# Minibinder substitutions against a bacterial DUF4304 domain-containing protein

Target sequence: MNFNEAMQMLGTKLQGKYGHLGFKYKKSDKTLTRHSKNFTYMIAFSSFGGNTKDSISIEVCYIINTRPYDPYGYAKPDINTQPLFYSLRDNEIYLDIGNEEKINNTFEIVCQWMDKILIPKMNELCATE

Starting binder: MSLRREVRKIRGYIMVAIIQLKTYKKAVSGIDPKEAKQAKKLIKQLKKLRKKLSKVEIELRNN

Predicted starting complex, target first:
């Protein structure tokens, strides 16, 4: 299974769980993205090499941008960005999508991160809209 | 504490930087093509560095 196929499986599972909130998996840039009135919430997935037959290591981060995005704006940078492992305060978490079992394990970890970190932050920001 | 952990942290924030530059490049491509080209070059350089750091982290993990 290659990176693109494994990410399609993971992205489809995440969209299945969080699609009711407006999250859509974007195959072209490997993101799970939701738009609100004033913000774009993006969960980005990336491989960083060292892949083998049964191991595809990935990194995950979130990015919250104001909407519409103003490339010349000053005050609303992407200050609300973090890698997943940093958000969970667990530098020993490694995410792997090299097979279906590993995809299911990674899916659960990403769900915990979304539920504990991203969705509460999203709800806080939506309350200001 | 360890160099492996620091390399992993740096690599993670380079991923964030790449995504930020891609967002900027897309936003200005119809307005300022010269800046979009500069952003594309920076993205390429950051991708190369990220791959190098990934190899370093893997080597440190195996020690």

All structures and binding effects here are computed, and however plausible, none has been measured.

## 1. Tyr13Trp/Tyr24Gly

The starting binder is the first template. On its helix 1, Tyr13 rests against target Pro83 and Tyr24 against target Pro71. Predicted binding is essentially unchanged, so the template stays. Trp13 spreads over target Thr81, Gln82 and Pro83, while Gly24 only grazes the target. A gain at one site may offset a loss at the other.

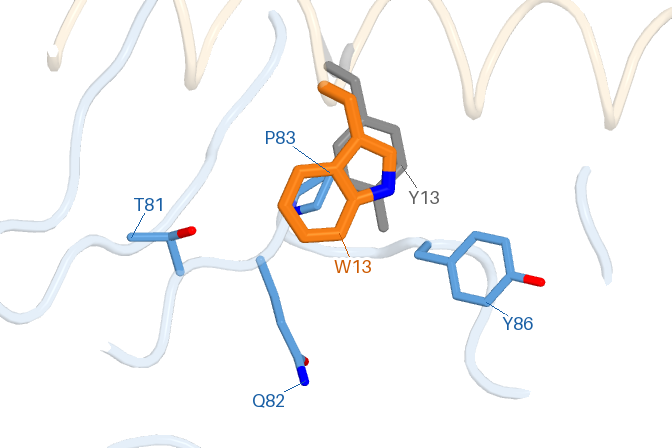
Tyr13Trp beside Thr81, Gln82 and Pro83, with the old side chain gray, the new one orange and target residues blue. The close-ups each come from a single predicted structure, whose polar contacts are dashed; the description keeps to bonds found in a majority of the models.

## 2. Arg11Leu/Glu57Asp

Arg11, on helix 1, lies against target Phe48 and forms a salt bridge with target Glu59. Glu57, on helix 2, hydrogen-bonds to target Tyr94. The mutant is predicted to bind worse. Both new residues touch Phe48, but leucine cannot pair with Glu59 and the shorter aspartate misses Tyr94. Either loss could be responsible.

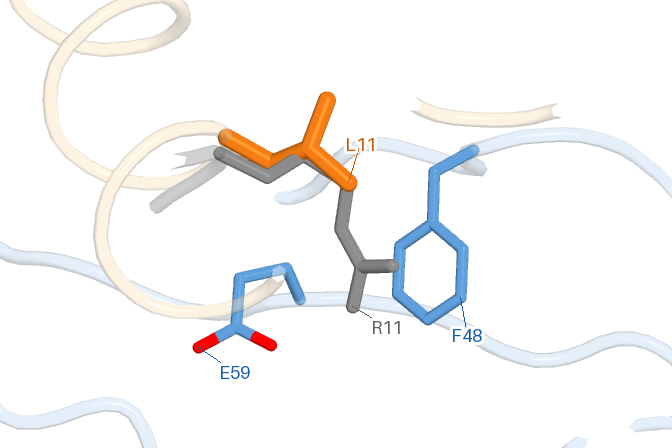
Arg11Leu with target Phe48 and Glu59.

## 3. Arg11Ser/Tyr24His

These substitutions replace the arginine at target Phe48 and Glu59 and the tyrosine on target Pro71. This mutant is predicted to bind better and becomes the template. Ser11 keeps the Phe48 contact and hydrogen-bonds to Glu59, and His24 still covers Pro71. A small polar group may satisfy Glu59 without arginine's bulk, though His24 could also contribute.

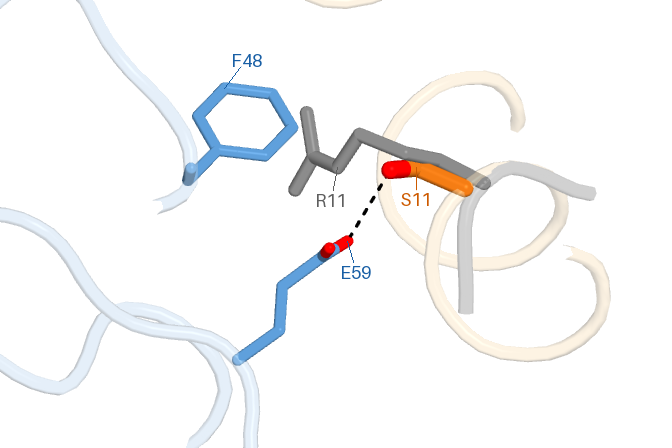
Arg11Ser with target Phe48 and Glu59.

## 4. Arg5Gln/Ile19Ala

On helix 1, Arg5 touches target Ile93 and forms a salt bridge with target Asp90, while Ile19 meets target Ile63. The prediction is that the pair binds worse. Gln5 finds no lasting partner. Ala19 still touches Ile63, but a lone methyl probably fills this hydrophobic site poorly.

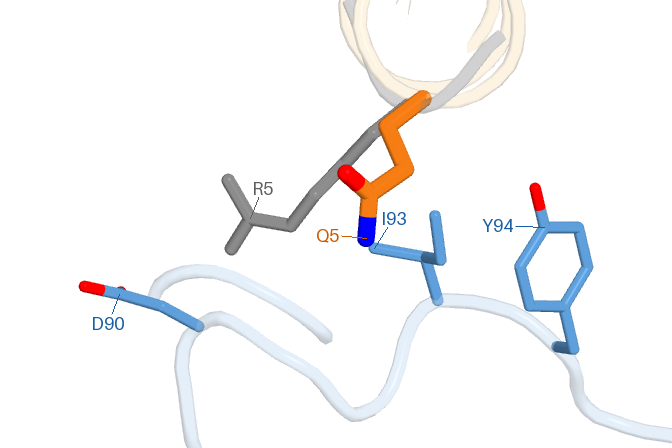
Arg5Gln near target Asp90, Ile93 and Tyr94.

## 5. Ser54Ala/Glu57Asp

Both helix 2 residues lie against target Phe48, and Ser54 also hydrogen-bonds to its backbone. Here the binder is predicted to bind worse. Ala54 has no hydroxyl and only brushes target Phe48 and Gly49, whereas Asp57 stays on Phe48. The missing hydrogen bond may matter, but so may the shortened acid.

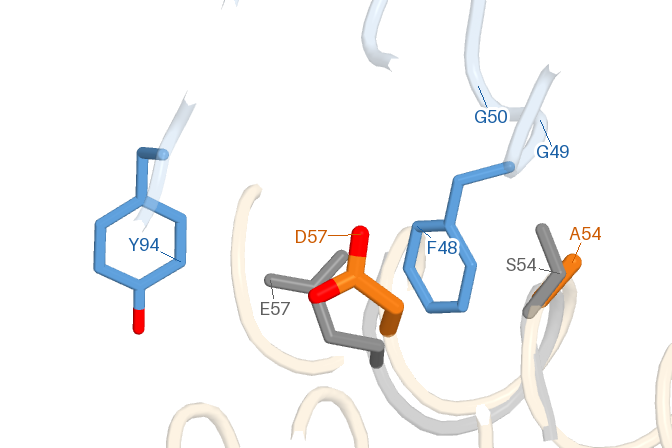
Ser54Ala/Glu57Asp near target Phe48, Gly49, Gly50 and Tyr94.

## 6. Ile19Val/Thr23Val

One turn apart on helix 1, Ile19 contacts target Ile63 and Thr23 contacts target Tyr69. The double valine mutant is predicted to bind better and takes over as the template. Val19 nestles among target Ala44, Cys61 and Ile63, and Val23 stays on Tyr69. Trimming one side chain and swapping the other's hydroxyl for a methyl plausibly seats the helix more snugly on this nonpolar patch.

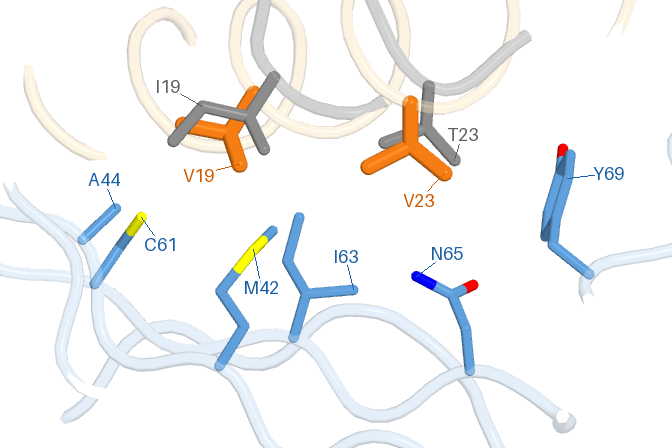
Ile19Val/Thr23Val with target Ala44, Cys61, Ile63 and Tyr69.

## 7. Met15Ile/Glu57Asp

Met15 reaches from helix 1 across target strand residues Ala44 to Ser46 and Glu59 to Cys61, and Glu57 touches target Phe48. The result is predicted to bind worse. Ile15 retains only Ser46 and Cys61, suggesting that a short, branched chain cannot span the site. Asp57 keeps Phe48 but remains a suspect, since every mutant carrying it has fared worse.

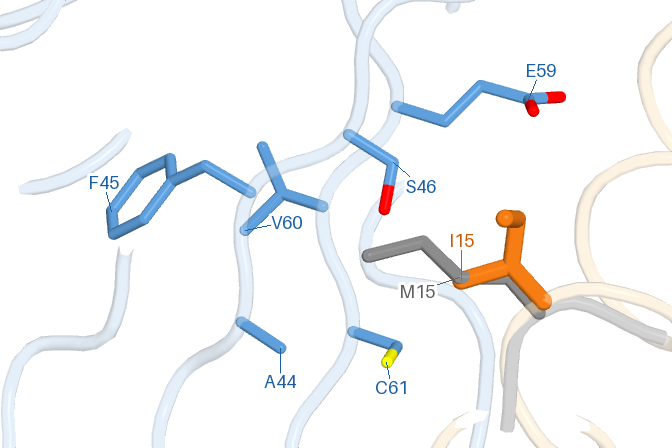
Met15Ile over target Ala44 to Ser46 and Glu59 to Cys61.

## 8. Arg4Val/Arg61Tyr

Arg4, early in helix 1, grazes target Tyr94. Arg61, late in helix 2, grazes target Tyr94 and Phe48. With both replaced, the design is predicted to bind worse. Neither new residue holds a contact, and binder Arg8 and Ser11 lose hydrogen bonds to the target. The arginines may help indirectly, perhaps by complementing nearby acidic target residues.

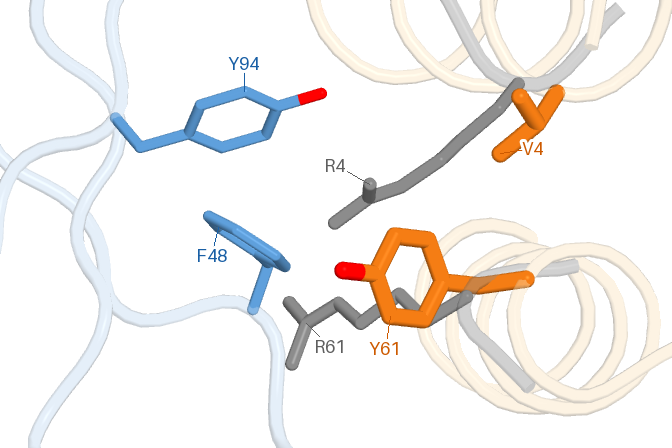
Arg4Val/Arg61Tyr near target Phe48 and Tyr94.

## 9. Arg4Ile/Met15Phe

Arg4 has only its light contact with target Tyr94, while Met15 spans the target's strands. This combination is predicted to bind worse. Ile4 makes no stable contact, and Phe15 covers the same residues as methionine. The backbone of binder Gly12 loses its hydrogen bond to target Glu59, which may reflect a small shift of the helix.

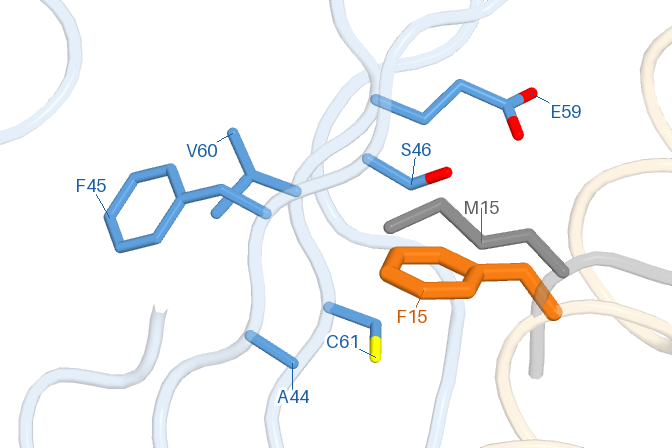
Met15Phe over target Ala44 to Ser46 and Glu59 to Cys61.

## 10. Ala27Pro/Glu57Trp

Ala27, late in helix 1, sits against target Tyr69 and Pro71, and Glu57 against target Phe48. The mutant is predicted to bind much worse. Trp57 keeps Phe48, but Pro27 loses its footing and binder His24 leaves Pro71. Proline lacks a backbone NH and probably distorts the helix, although tryptophan's bulk may add to the damage.

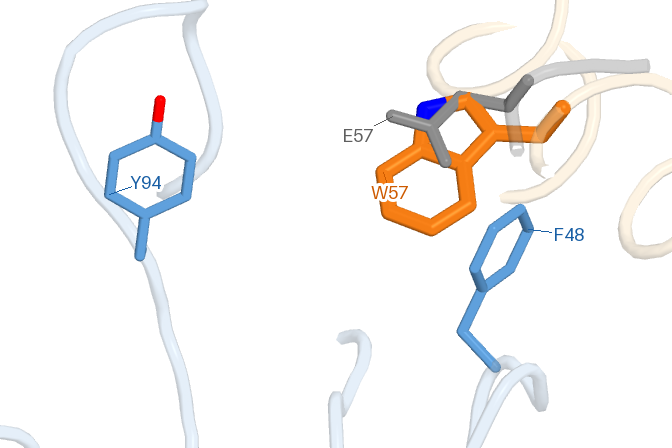
Glu57Trp near target Phe48 and Tyr94.

## 11. Ile31Met/Ser54Ile

Ile31, in the binder's loop, skims target Tyr72, while Ser54 touches target Phe48 and bonds to its backbone. The mutant is predicted to bind about as well as the template, which is retained. Met31 settles on Tyr72, and Ile54 touches Phe48 without the hydrogen bond. Added nonpolar contact may balance lost polar ones, including several to target Glu59.

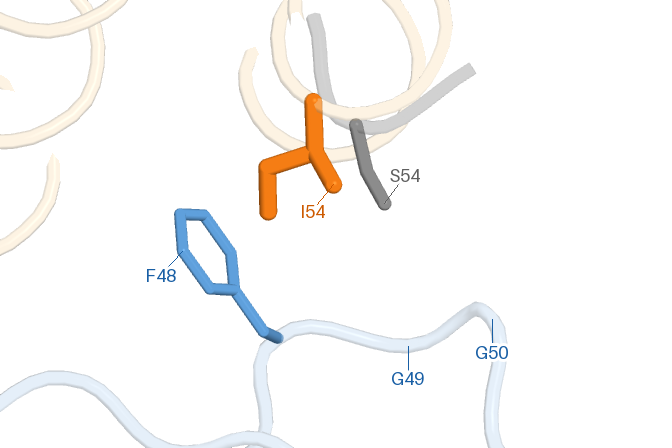
Ser54Ile beside target Phe48, Gly49 and Gly50.

## 12. Arg5Gln/Met15Phe

Arg5 contacts target Asp90 and Ile93, and Met15 lies across the target's strands. No real change in binding is predicted, and the template stands. Gln5 keeps Ile93 but gives up the Asp90 salt bridge, while Phe15 matches methionine's contacts. Unless their effects cancel, both are tolerated, which points toward Ile19Ala in mutant 4 and Arg4Ile in mutant 9 as the costlier substitutions.

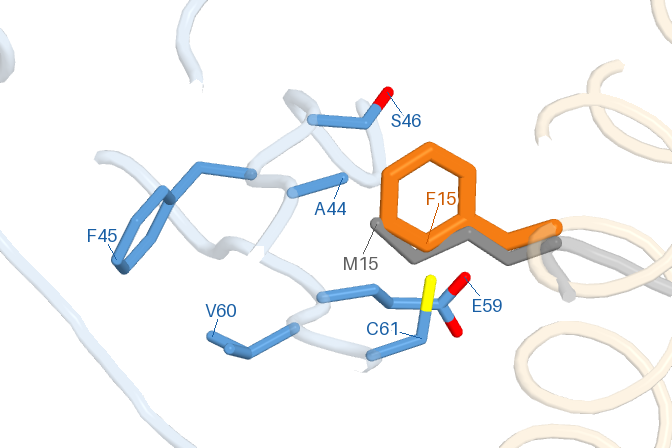
Met15Phe with target Ala44 to Ser46 and Glu59 to Cys61.

## 13. Met15Leu/Val23Ala

Met15 covers the target's strands, and Val23 rests on target Tyr69. Together, the substitutions give a design predicted to bind worse. Leu15 loses target Ala44, Phe45 and Val60, while Ala23 offers Tyr69 less surface. Both sites are probably underfilled.

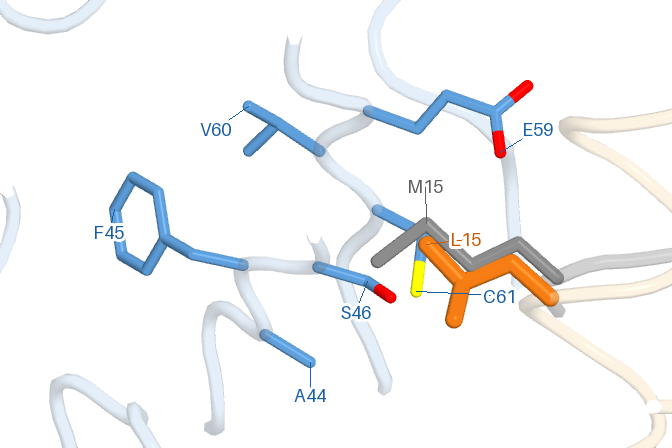
Met15Leu over target Ala44 to Ser46 and Glu59 to Cys61.

## 14. Arg8Leu/Gln20Phe

On helix 1, Arg8 forms a salt bridge with target Glu59, hydrogen-bonds to target Ser57 and the Ile93 backbone, and touches target Phe48 and Tyr94. Gln20 touches target Ile63 and hydrogen-bonds to target Asn65. This mutant is predicted to bind far worse. Leu8 lies against target Phe48, Arg89 and Tyr94, and Phe20 moves to target Pro77. Neither can replace the polar bonds, which likely explains the drop.

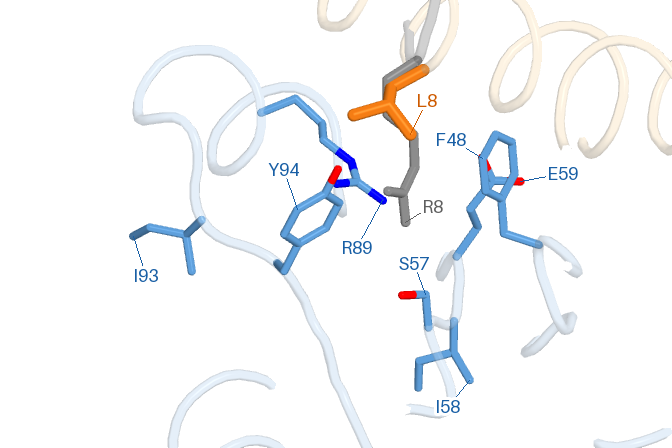
Arg8Leu among target Phe48, Ser57, Glu59, Arg89, Ile93 and Tyr94.

## 15. Met15Gln/Arg50Ala

Met15 lies on the target's strands without hydrogen bonding. Arg50, on helix 2, bonds to target Ser46 and pairs with target Glu59. The mutant is predicted to bind better and is the new template. Gln15 hydrogen-bonds to Ser46 and the backbones of target Ala44 and Glu59, while Ala50 touches target Phe48. Glutamine seems to combine methionine's reach with an amide suited to the strands' polar groups. Removing Arg50 may free Ser46 for it, so the credit cannot be divided.

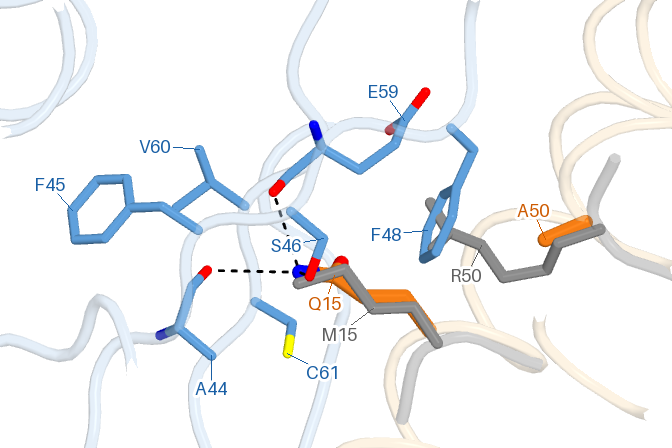
Met15Gln/Arg50Ala with target Ala44, Ser46, Phe48 and Glu59.

## 16. Arg8Gln/Gln15Asn

Arg8 now pairs with target Glu59, touches target Phe85 and Tyr94, and bonds to the backbones of target Asn91 and Ile93. Gln15 bonds to target Ala44, Ser46 and Glu59. The shortened pair is predicted to bind worse. Gln8 hydrogen-bonds to target Glu92 but loses the salt bridge and backbone bonds. Asn15 keeps only its bond to Ser46, apparently falling short of the backbone groups.

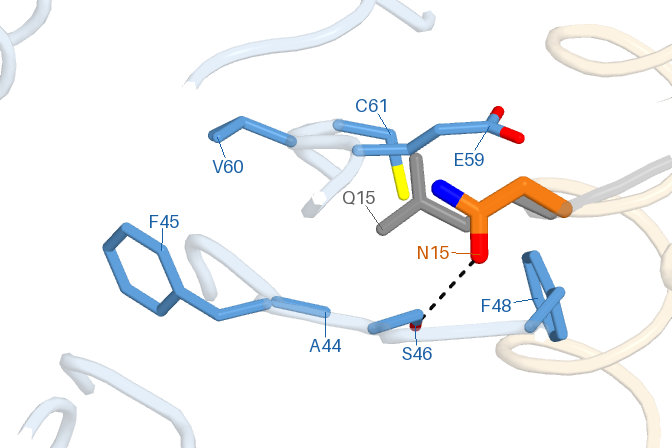
Gln15Asn with target Ala44, Ser46, Phe48 and Glu59.

## 17. Gln15Phe/Val19Ile

Gln15 hydrogen-bonds to the target's strands, and Val19 contacts target Ala44 and Ile63. The enlarged pair is predicted to bind worse. Phe15 covers the site but cannot make those bonds, Ile19 loses Ile63, and binder Gln20 lets go of target Asn65. Coverage alone probably does not replace the amide, and the extra bulk may displace the helix.

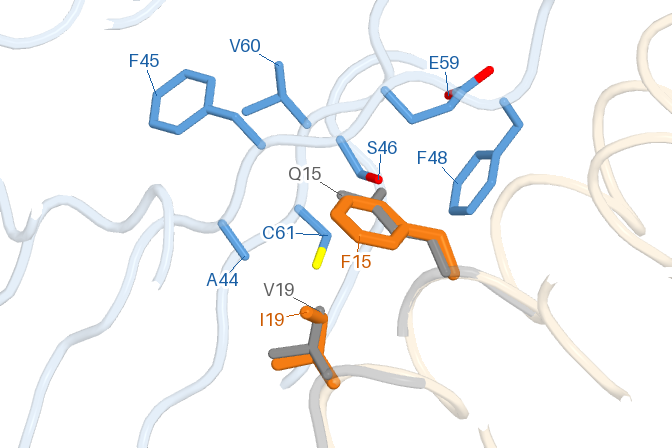
Gln15Phe/Val19Ile with target Ala44, Ser46, Glu59 and Cys61.

## 18. Gln15Lys/Ser54Phe

Gln15 bonds to target Ala44, Ser46 and Glu59, while Ser54 now only skims target Phe48 and Gly49. The outcome is a mutant predicted to bind much worse. Lys15 gains a salt bridge with Glu59 but loses glutamine's hydrogen bonds, and Phe54 presses on target Gly49, Gly50 and Ser57. The charge seems a poor trade for the amide, and the ring may crowd the loop.

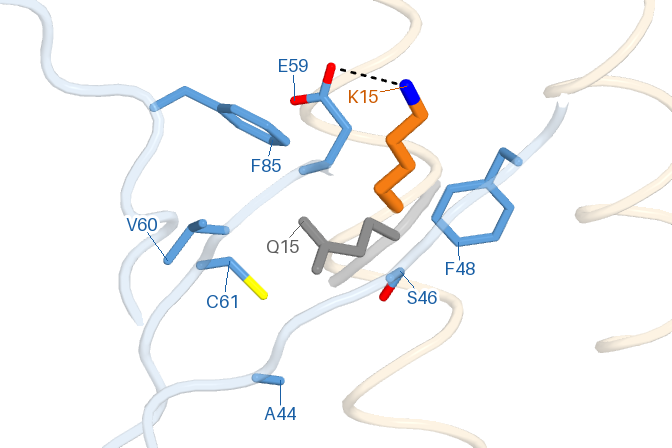
Gln15Lys with target Ala44, Ser46, Phe48 and Glu59.

## What the predictions favor

The best design is mutant 15, which carries Arg11Ser/Met15Gln/Ile19Val/Thr23Val/Tyr24His/Arg50Ala and is predicted to bind far better than the starting binder.

Final binder: MSLRREVRKISGYIQVAIVQLKVHKKAVSGIDPKEAKQAKKLIKQLKKLAKKLSKVEIELRNN

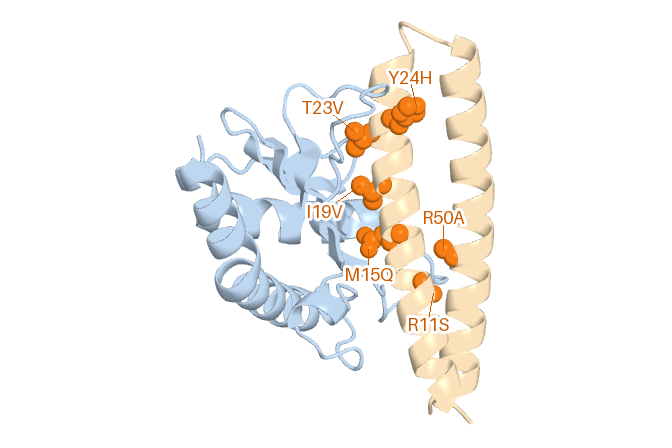
The final complex, with the target pale blue, the binder pale orange and side chains that differ from the start as orange spheres.

Substitutions came in pairs, so individual preferences are inferred. Binder helix 1 carries most of the interface. The predictions favor arginine at position 8, reaching target Glu59 and the Asn91 and Ile93 backbones, with Arg4 nearby for target Glu92 and Tyr94. At position 15 they favor glutamine, long enough to bond across the target's strands, accompanied by small residues at binder positions 11 and 50.

Farther along, valines at 19 and 23 suit target Ala44, Ile63 and Tyr69, with binder Gln20 bonding to target Asn65 and binder His24 and Ala27 resting on target Pro71. On helix 2, Glu57 suits target Tyr94.

The predictions argue against shorter, branched or charged residues at 15, hydrophobic replacements at 4, 8 and 20, alanine at 19 or 23, proline at 27, aspartate at 57, and large rings at 54 or 57.